Substitutions in a minibinder against an anti-sigma factor antagonist

The target is an anti-sigma factor antagonist from Streptomycetaceae.

Target sequence: MAPLAVEVRRTPSNAAVCTLSGDLDIETLEPAREALDHLLAQRPPALVVDLGRVDFCDSSGLNLLLQTRMAAAEADLPFHLAALSGPVRHLLELTGAKAVFTIHDTVDAALPADR

Starting binder sequence: SEKRRQREEELRELQEFKRGLEERLAAAKRILEEGGYDAAKVMRIIAMFEHLLEQLDPLIEQVEEMIRRA

Co-folded model of the target and the binder:
Amino acid sequence: MAPLAVEVRRTPSNAAVCTLSGDLDIETLEPAREALDHLLAQRPPALVVDLGRVDFCDSSGLNLLLQTRMAAAEADLPFHLAALSGPVRHLLELTGAKAVFTIHDTVDAALPADR
Amino acid sequence: SEKRRQREEELRELQEFKRGLEERLAAAKRILEEGGYDAAKVMRIIAMFEHLLEQLDPLIEQVEEMIRRA
């Protein structure tokens, strides 16, 4: 079982950035779920998930991202994925899920224009 | 309304994703039936697609309900 590290920060514009590092799968995702649910409840002007350090992602991890996207949409909260690692990019391409997310090359590109 | 239009677009995106997954699942099942590839790997891919399809149904229903209430 590989660990998942979850880091959360708020930007000067108060956007929420959740950085995931390691494996995002059925055995490791719960800290990410808890962090994302907590951030959604705060209703930041934007929620960005940084996936650049995700080494592996399975369908449970992808489903967490889909569930978070839908919860954000219900709350009228912009939701973005950023900095996809190779494994995450491959999973999104394999499943066709890339089309249902707003994806940026970097976290900075995903942030509101007012910084 | 603008909220209704936004939710209708979200519904279309989810339905297109579901349709694409159904096509991928059917293709993977054909590959499994034909043989000549690693069956265990193909079965894991099939299981992944089936899991995602199962999780999509309640999401689609949620968006449909929001549209009906608008």
């Amino acid at each position: 079982m590989a660990p998942l590290a979850v880091e959360v920060r708020r930007t000067p514009s108060n956007a929420a950035v959740c950085t995931l590092s390691g494996d995002l799968d059925i055995e490791t995702l719960e800290p990410a779920r808890e962090a994302l649910d907590h951030l959604l409840a705060q209703r930041p002007p934007a929620l960005v998930v940084d996936l650049g350090r995700v080494d592996f992602c399975d369908s449970s991890g992808l489903n967490l991202l889909l569930q978070t996207r839908m919860a954000a949409a219900e709350a009228d909260l912009p939701f973005h994925l950023a900095a996809l690692s190779g494994p995450v990019r491959h999973l999104l391409e394999l499943t066709g899920a890339k089309a249902v997310f707003t994806i940026h090359d970097t976290v900075d590109a995903a942030l509101p224009a007012d910084r | 309304s603008e909220k209704r239009r936004q939710r209708e677009e979200e519904l279309r995106e989810l339905q297109e994703f579901k349709r694409g997954l159904e096509e991928r699942l059917a293709a993977a099942k054909r590959i499994l039936e034909e043989g000549g590839y690693d069956a265990a790997k193909v079965m894991r891919i099939i299981a992944m697609f089936e899991h995602l399809l199962e999780q999509l149904d309640p999401l689609i229903e949620q968006v449909e309900e929001m549209i009906r209430r608008a």

All structures and changes in binding described here are predicted, not measured.

Due to E10L/F17L/H51D/Q55D, the predicted interaction is reinforced, and this variant becomes the best design so far. On the binder's first helix, L10 rests against target R69 and M70, where glutamate only grazed R69 and A73. The smaller L17 keeps target A97 and V100 but gives up L66 and T95. On the second helix, D51 draws back from target S59, and D55 meets target N63 without glutamine's hydrogen bond. Binder K3 and R7 also reach target D76 and E74. The new nonpolar packing at position 10 may help, but no substitution can be credited alone.

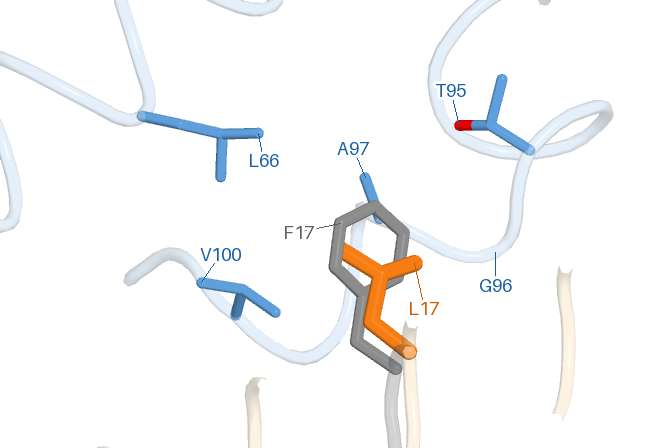
F17L, with the old side chain gray, the new one orange, and target L66, T95, G96, A97 and V100 blue. In every panel, a dashed line is a polar contact in that particular model; a bond that most other predictions lack is treated as absent in the text.

The modelled interaction made by the R24M/F49M variant loses a great deal of strength against the best design so far. Binder R24 hydrogen-bonds to the backbone of target L94 and lies against T95, while M24 merely leans on L94. Binder F49 covers both of those residues, but M49 only skims L94. Both substitutions loosen the hold on one patch, which probably explains the loss, and neither is kept.

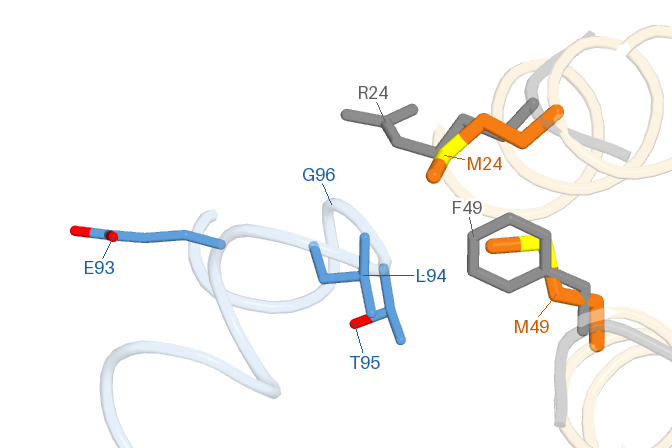
R24M/F49M beside target E93, L94, T95 and G96.

Predicted affinity after D55S/L59T stands below that of the best design so far. Binder S55 gains a hydrogen bond to target N63, as does binder D51 to target S59. However, binder L59 spans target L66 and M70, and threonine reaches only M70. The polar gains apparently do not repay the lost hydrophobic packing.

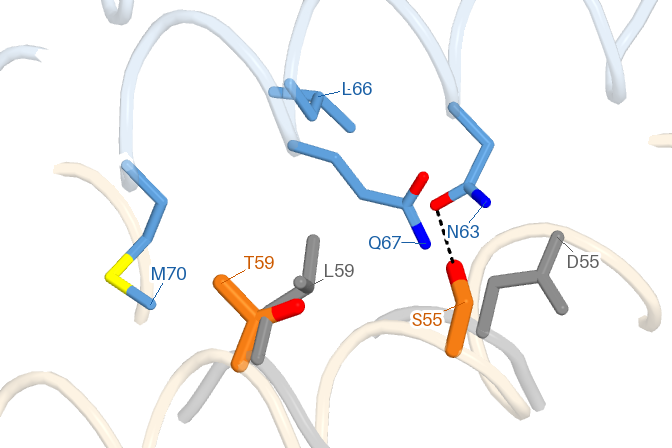
D55S/L59T with target N63, L66, Q67 and M70.

The thing to know about L14V/M48Y/L59S/V63Y is that it weakens the computed interaction. Binder Y48 hydrogen-bonds to the target backbone at C57, D58 and S59, while binder V14 adds target V100 and Y63 adds target A73 and E74. Against that, binder S59 trades packing on target L66 and M70 for a hydrogen bond to Q67, and salt bridges to target D76 and R69 disappear. Losing leucine at position 59 is again a plausible cost, though it is not isolated.

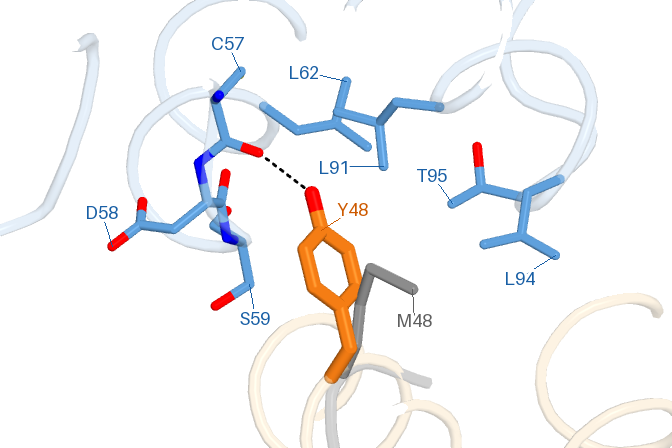
M48Y among target C57, D58, S59, L91 and L94.

If A39P is engineered into this binder, the target is expected to find it an essentially unchanged partner. Neither alanine nor proline at this second-helix position makes lasting contact with the target. A hydrogen bond appears between binder D51 and target S59 without evident benefit, and A39 stays.

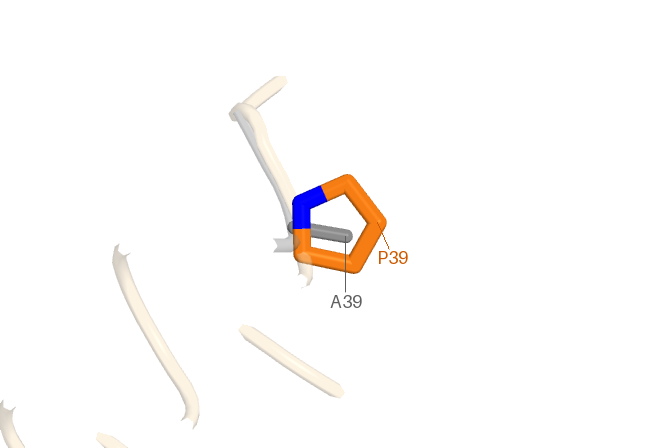
A39P, with no target residue near enough to draw.

R7H strengthens predicted binding to the target and is carried forward. Arginine on the first helix hydrogen-bonds to the backbone of target E74, whereas histidine just brushes A73. The salt bridge from binder K3 to target D76 also goes, while binder M48 gains target T95 and binder M66 gains target A73. The helices may settle more favorably, but the local contacts do not explain the gain.

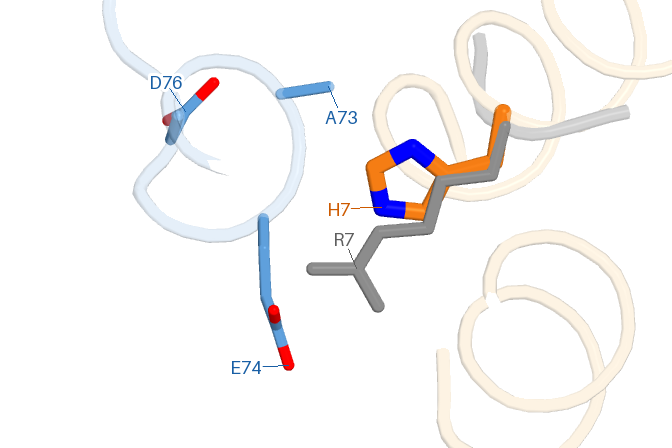
R7H near target A73, E74 and D76.

Due to L10W/L14F, the modelled interaction is severely undermined. Both binder leucines lie against target M70, and neither aromatic replacement does: W10 sits on target R69 and A73, and F14 on target R69. The rings seem too bulky to fit around the methionine as the leucines do, and the leucines are retained.

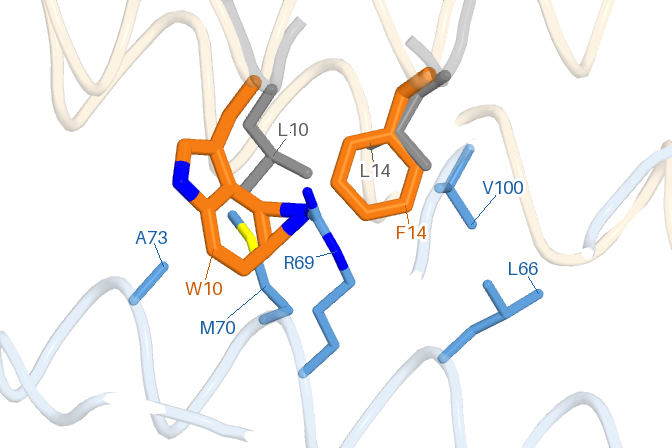
L10W/L14F with target L66, R69, M70, A73 and V100.

The Q6S/L14G/R24G/D55E variant makes a far weaker predicted interaction than the best design so far. The glycines remove binder L14's packing on target M70 and binder R24's hold on target L94 and T95, and they may also destabilize the first helix. The other changes look milder, since position 6 loses only a glancing contact with target D76, and binder E55 still meets target N63.

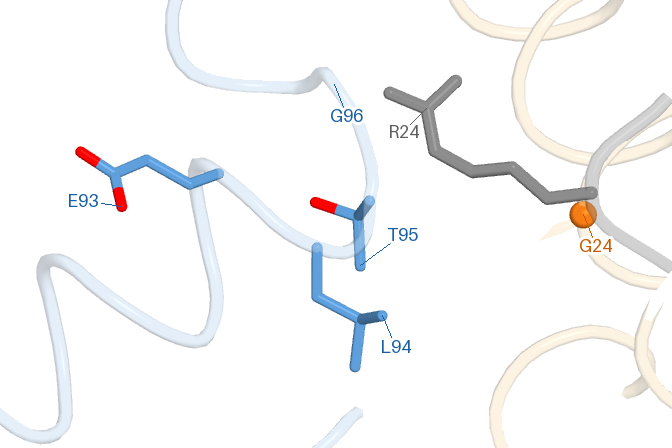
R24G opposite target E93, L94, T95 and G96.

Computed affinity after M48T/E54P stands above that of the best design so far, and both substitutions are kept. Binder M48 presses on target L91, L94 and T95, while threonine only grazes S59, L91 and T95. Position 54 is off the interface before and after. Binder I45 now reaches target L94 and binder L59 reaches target Q67, although binder L52 leaves target S59 and V63 leaves target M70. A smaller side chain and a mid-helix proline may let the second helix reseat, but their effects cannot be separated.

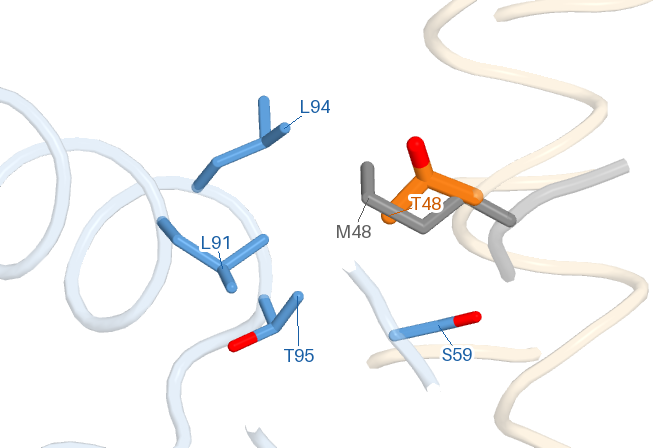
M48T facing target S59, L91, L94 and T95.

The main point about V42I/P58D is that it greatly weakens the predicted interaction. Neither second-helix position touches the target steadily, before or after. Yet binder L14 loses target M70, Q62 loses its hydrogen bond to target E74, and binder Q62 and M66 move onto M70. Replacing the proline might alter the helix's shape, though no direct contact accounts for the result.

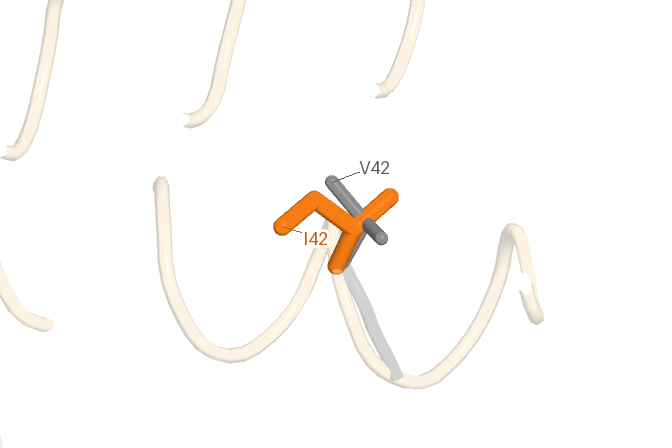
V42I, with no target residue within drawing distance.

With L52I/Q62D built in, the target is predicted to find the binder a much looser partner. Binder I52 retains leucine's contacts with target L62 and T95 and adds S59. Binder D62, however, loses glutamine's hydrogen bond to target E74, and binder L59 slips off target Q67. A short acidic side chain should suit that glutamate poorly, although the branching of isoleucine could also contribute.

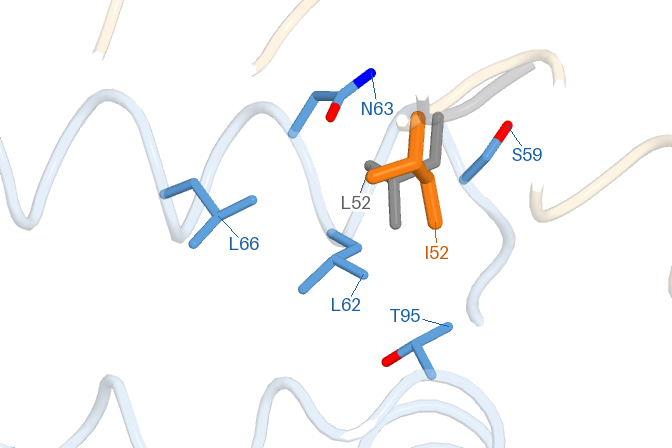
L52I among target S59, L62, N63, L66 and T95.

E8I/A70S leaves predicted binding about unchanged and is not adopted. Binder position 8, in the first helix, and position 70, at the chain's end, make no persistent target contact in either form. Binder H7 picks up a hydrogen bond to the backbone of target A73, to little apparent effect.

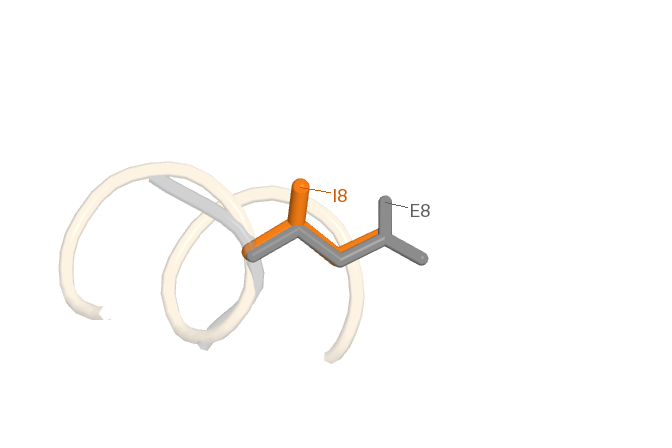
E8I, with no target residue close enough to show.

Due to T48L/M66L, the computed interaction is badly undermined. Binder L48 sits firmly on target S59, L91, L94 and T95, where threonine made only light contact. Further along the helix, binder L66 keeps target E74 but loses A73. Bulk at position 48 may hold the helix out of its preferred seat, or the methionine's reach may matter. Either way, closer packing at one position does not guarantee a better design.

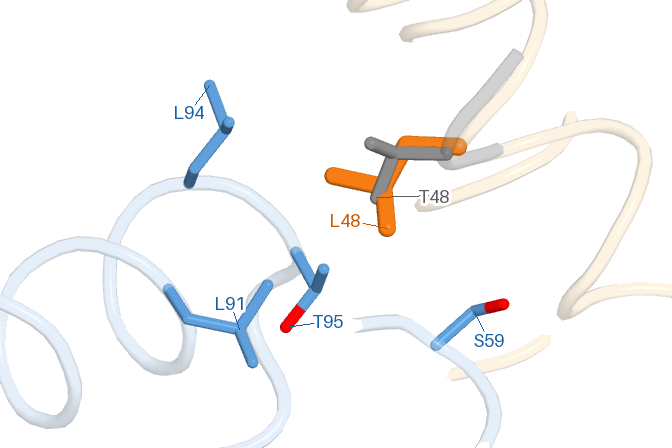
T48L against target S59, L91, L94 and T95.

The modelled interaction made by the H7R/L10E/T48L/D51K variant falls far short of that of the best design so far. Binder R7 gains a hydrogen bond to the backbone of target A73 and a salt bridge to D76, but binder E10 keeps only target R69 and abandons M70. Binder L48 presses on target S59 and L91, and K51, like aspartate, scarcely meets that serine. Uncovering M70 and enlarging position 48 are reasonable suspects, as is undoing R7H, which helped on its own.

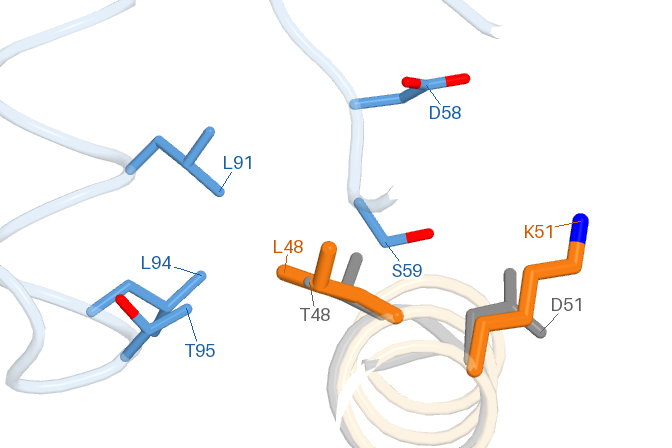
T48L/D51K with target D58, S59, L91, L94 and T95.

Expected affinity after R24Q/I45L stands far below that of the best design so far. Binder L45 rests on target L94 just as isoleucine does. Binder R24, by now hydrogen-bonded to the backbone of target T95, gives way to a glutamine that hardly reaches L94 or T95. Every variant lacking this arginine has fared much worse, suggesting that its length and hydrogen bonding matter, though other substitutions always came with it.

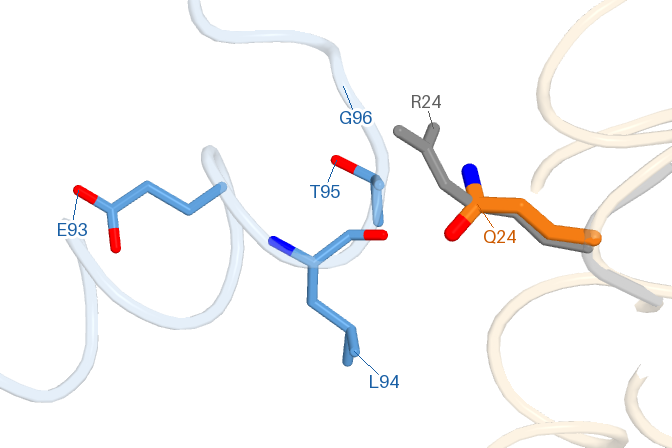
R24Q beside target E93, L94, T95 and G96.

The thing to know about D55K/Q62K is that it leaves the predicted interaction much as it was. Binder K55 stays against target N63 but loses the hydrogen bond that D55 now makes. Binder K62 exchanges glutamine's hydrogen bond to target E74 for a salt bridge and also touches M70, while binder D51 and L52 close on target S59. Gains and losses may cancel, and the variant is not kept.

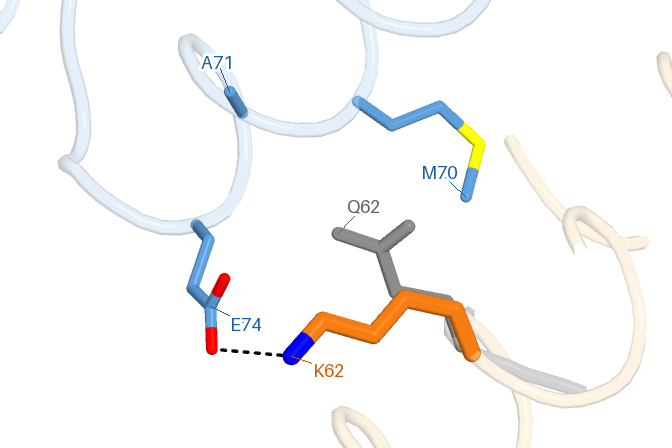
Q62K near target M70, A71 and E74.

If L56A is introduced, the target is expected to find the binder a looser partner. Binder L56 only brushes target L66, alanine loses even that, and binder L17 on the other helix comes away from target G96. The leucine may therefore support the binder's own packing as much as the interface.

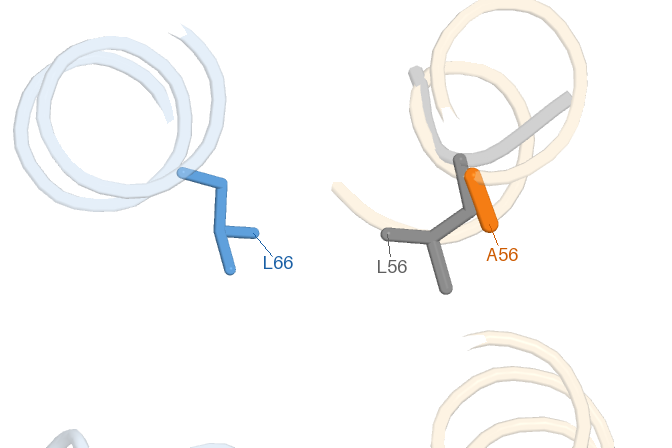
L56A next to target L66.

Q6G leaves modelled binding to the target essentially unchanged. Neither glutamine nor glycine at this early first-helix position holds a target contact, which fits the neutral result, and Q6 remains.

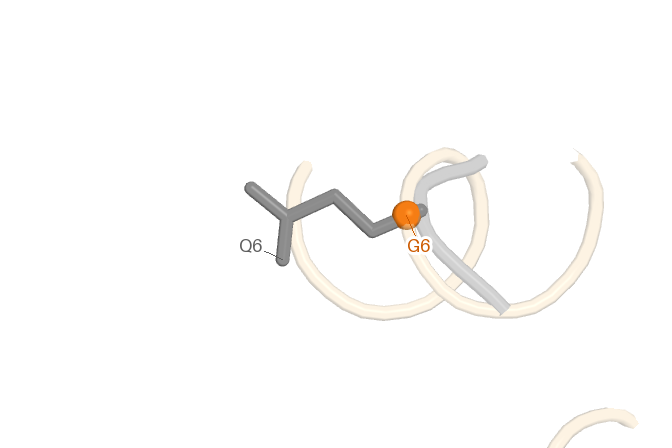
Q6G, with no target residue near enough to appear.

Due to D51Y, the predicted interaction is undermined. Binder D51 makes only passing contact with target S59, whereas tyrosine lies across target S59 and S60 and hydrogen-bonds to S60. These added contacts do not explain the loss, though a large ring may be awkward at this polar edge.

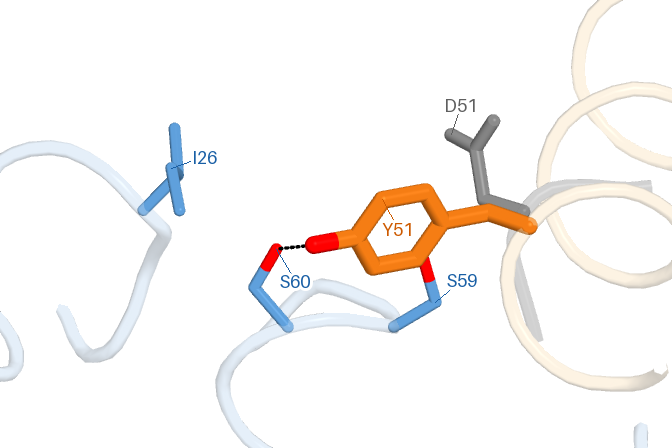
D51Y with target I26, S59 and S60.

The best design overall is the one reached with M48T/E54P. It carries R7H/E10L/F17L/M48T/H51D/E54P/Q55D, has a confidently modelled interface, and is predicted to bind far better than the starting binder.

Final binder sequence: SEKRRQHEELLRELQELKRGLEERLAAAKRILEEGGYDAAKVMRIIATFEDLLPDLDPLIEQVEEMIRRA

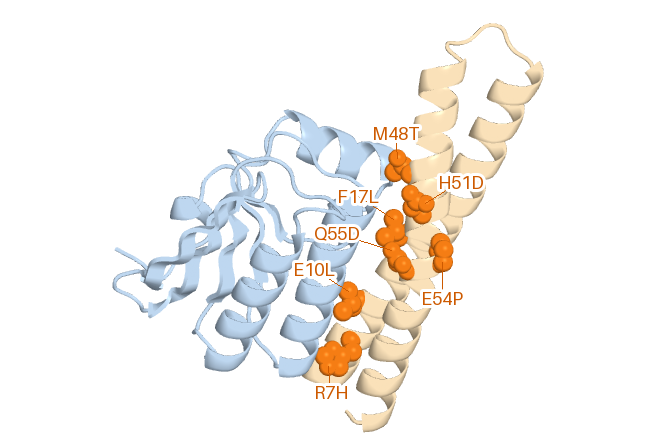
The whole final complex, with the target pale blue, the binder pale orange and side chains that differ from the start as orange spheres.

The predictions favor a binder that covers two largely nonpolar patches. Around target M70 and L66, they favor leucines at binder positions 10, 14 and 59, backed by L56. Around target L94 and T95 and the neighboring L62, A97 and V100, the packing comes from binder L17, L21, I45, F49 and L52, with arginine at position 24 reaching the target backbone. Target E74 is best met by a hydrogen-bond donor or positive charge, supplied by glutamine or lysine at binder position 62 and by the binder's own R69. Binder position 55, facing target N63, appears more tolerant.

They also favor histidine over arginine at binder position 7, aspartate over tyrosine at 51, and a small threonine at 48 together with proline at 54. They discourage aromatic rings at 10 and 14, small polar residues at 59, an acid at 62, renewed bulk at 48 and any replacement of R24, although these lessons come from combined substitutions. Added hydrogen bonds do not reliably improve predicted binding, and second-helix positions need care even when they never touch the target.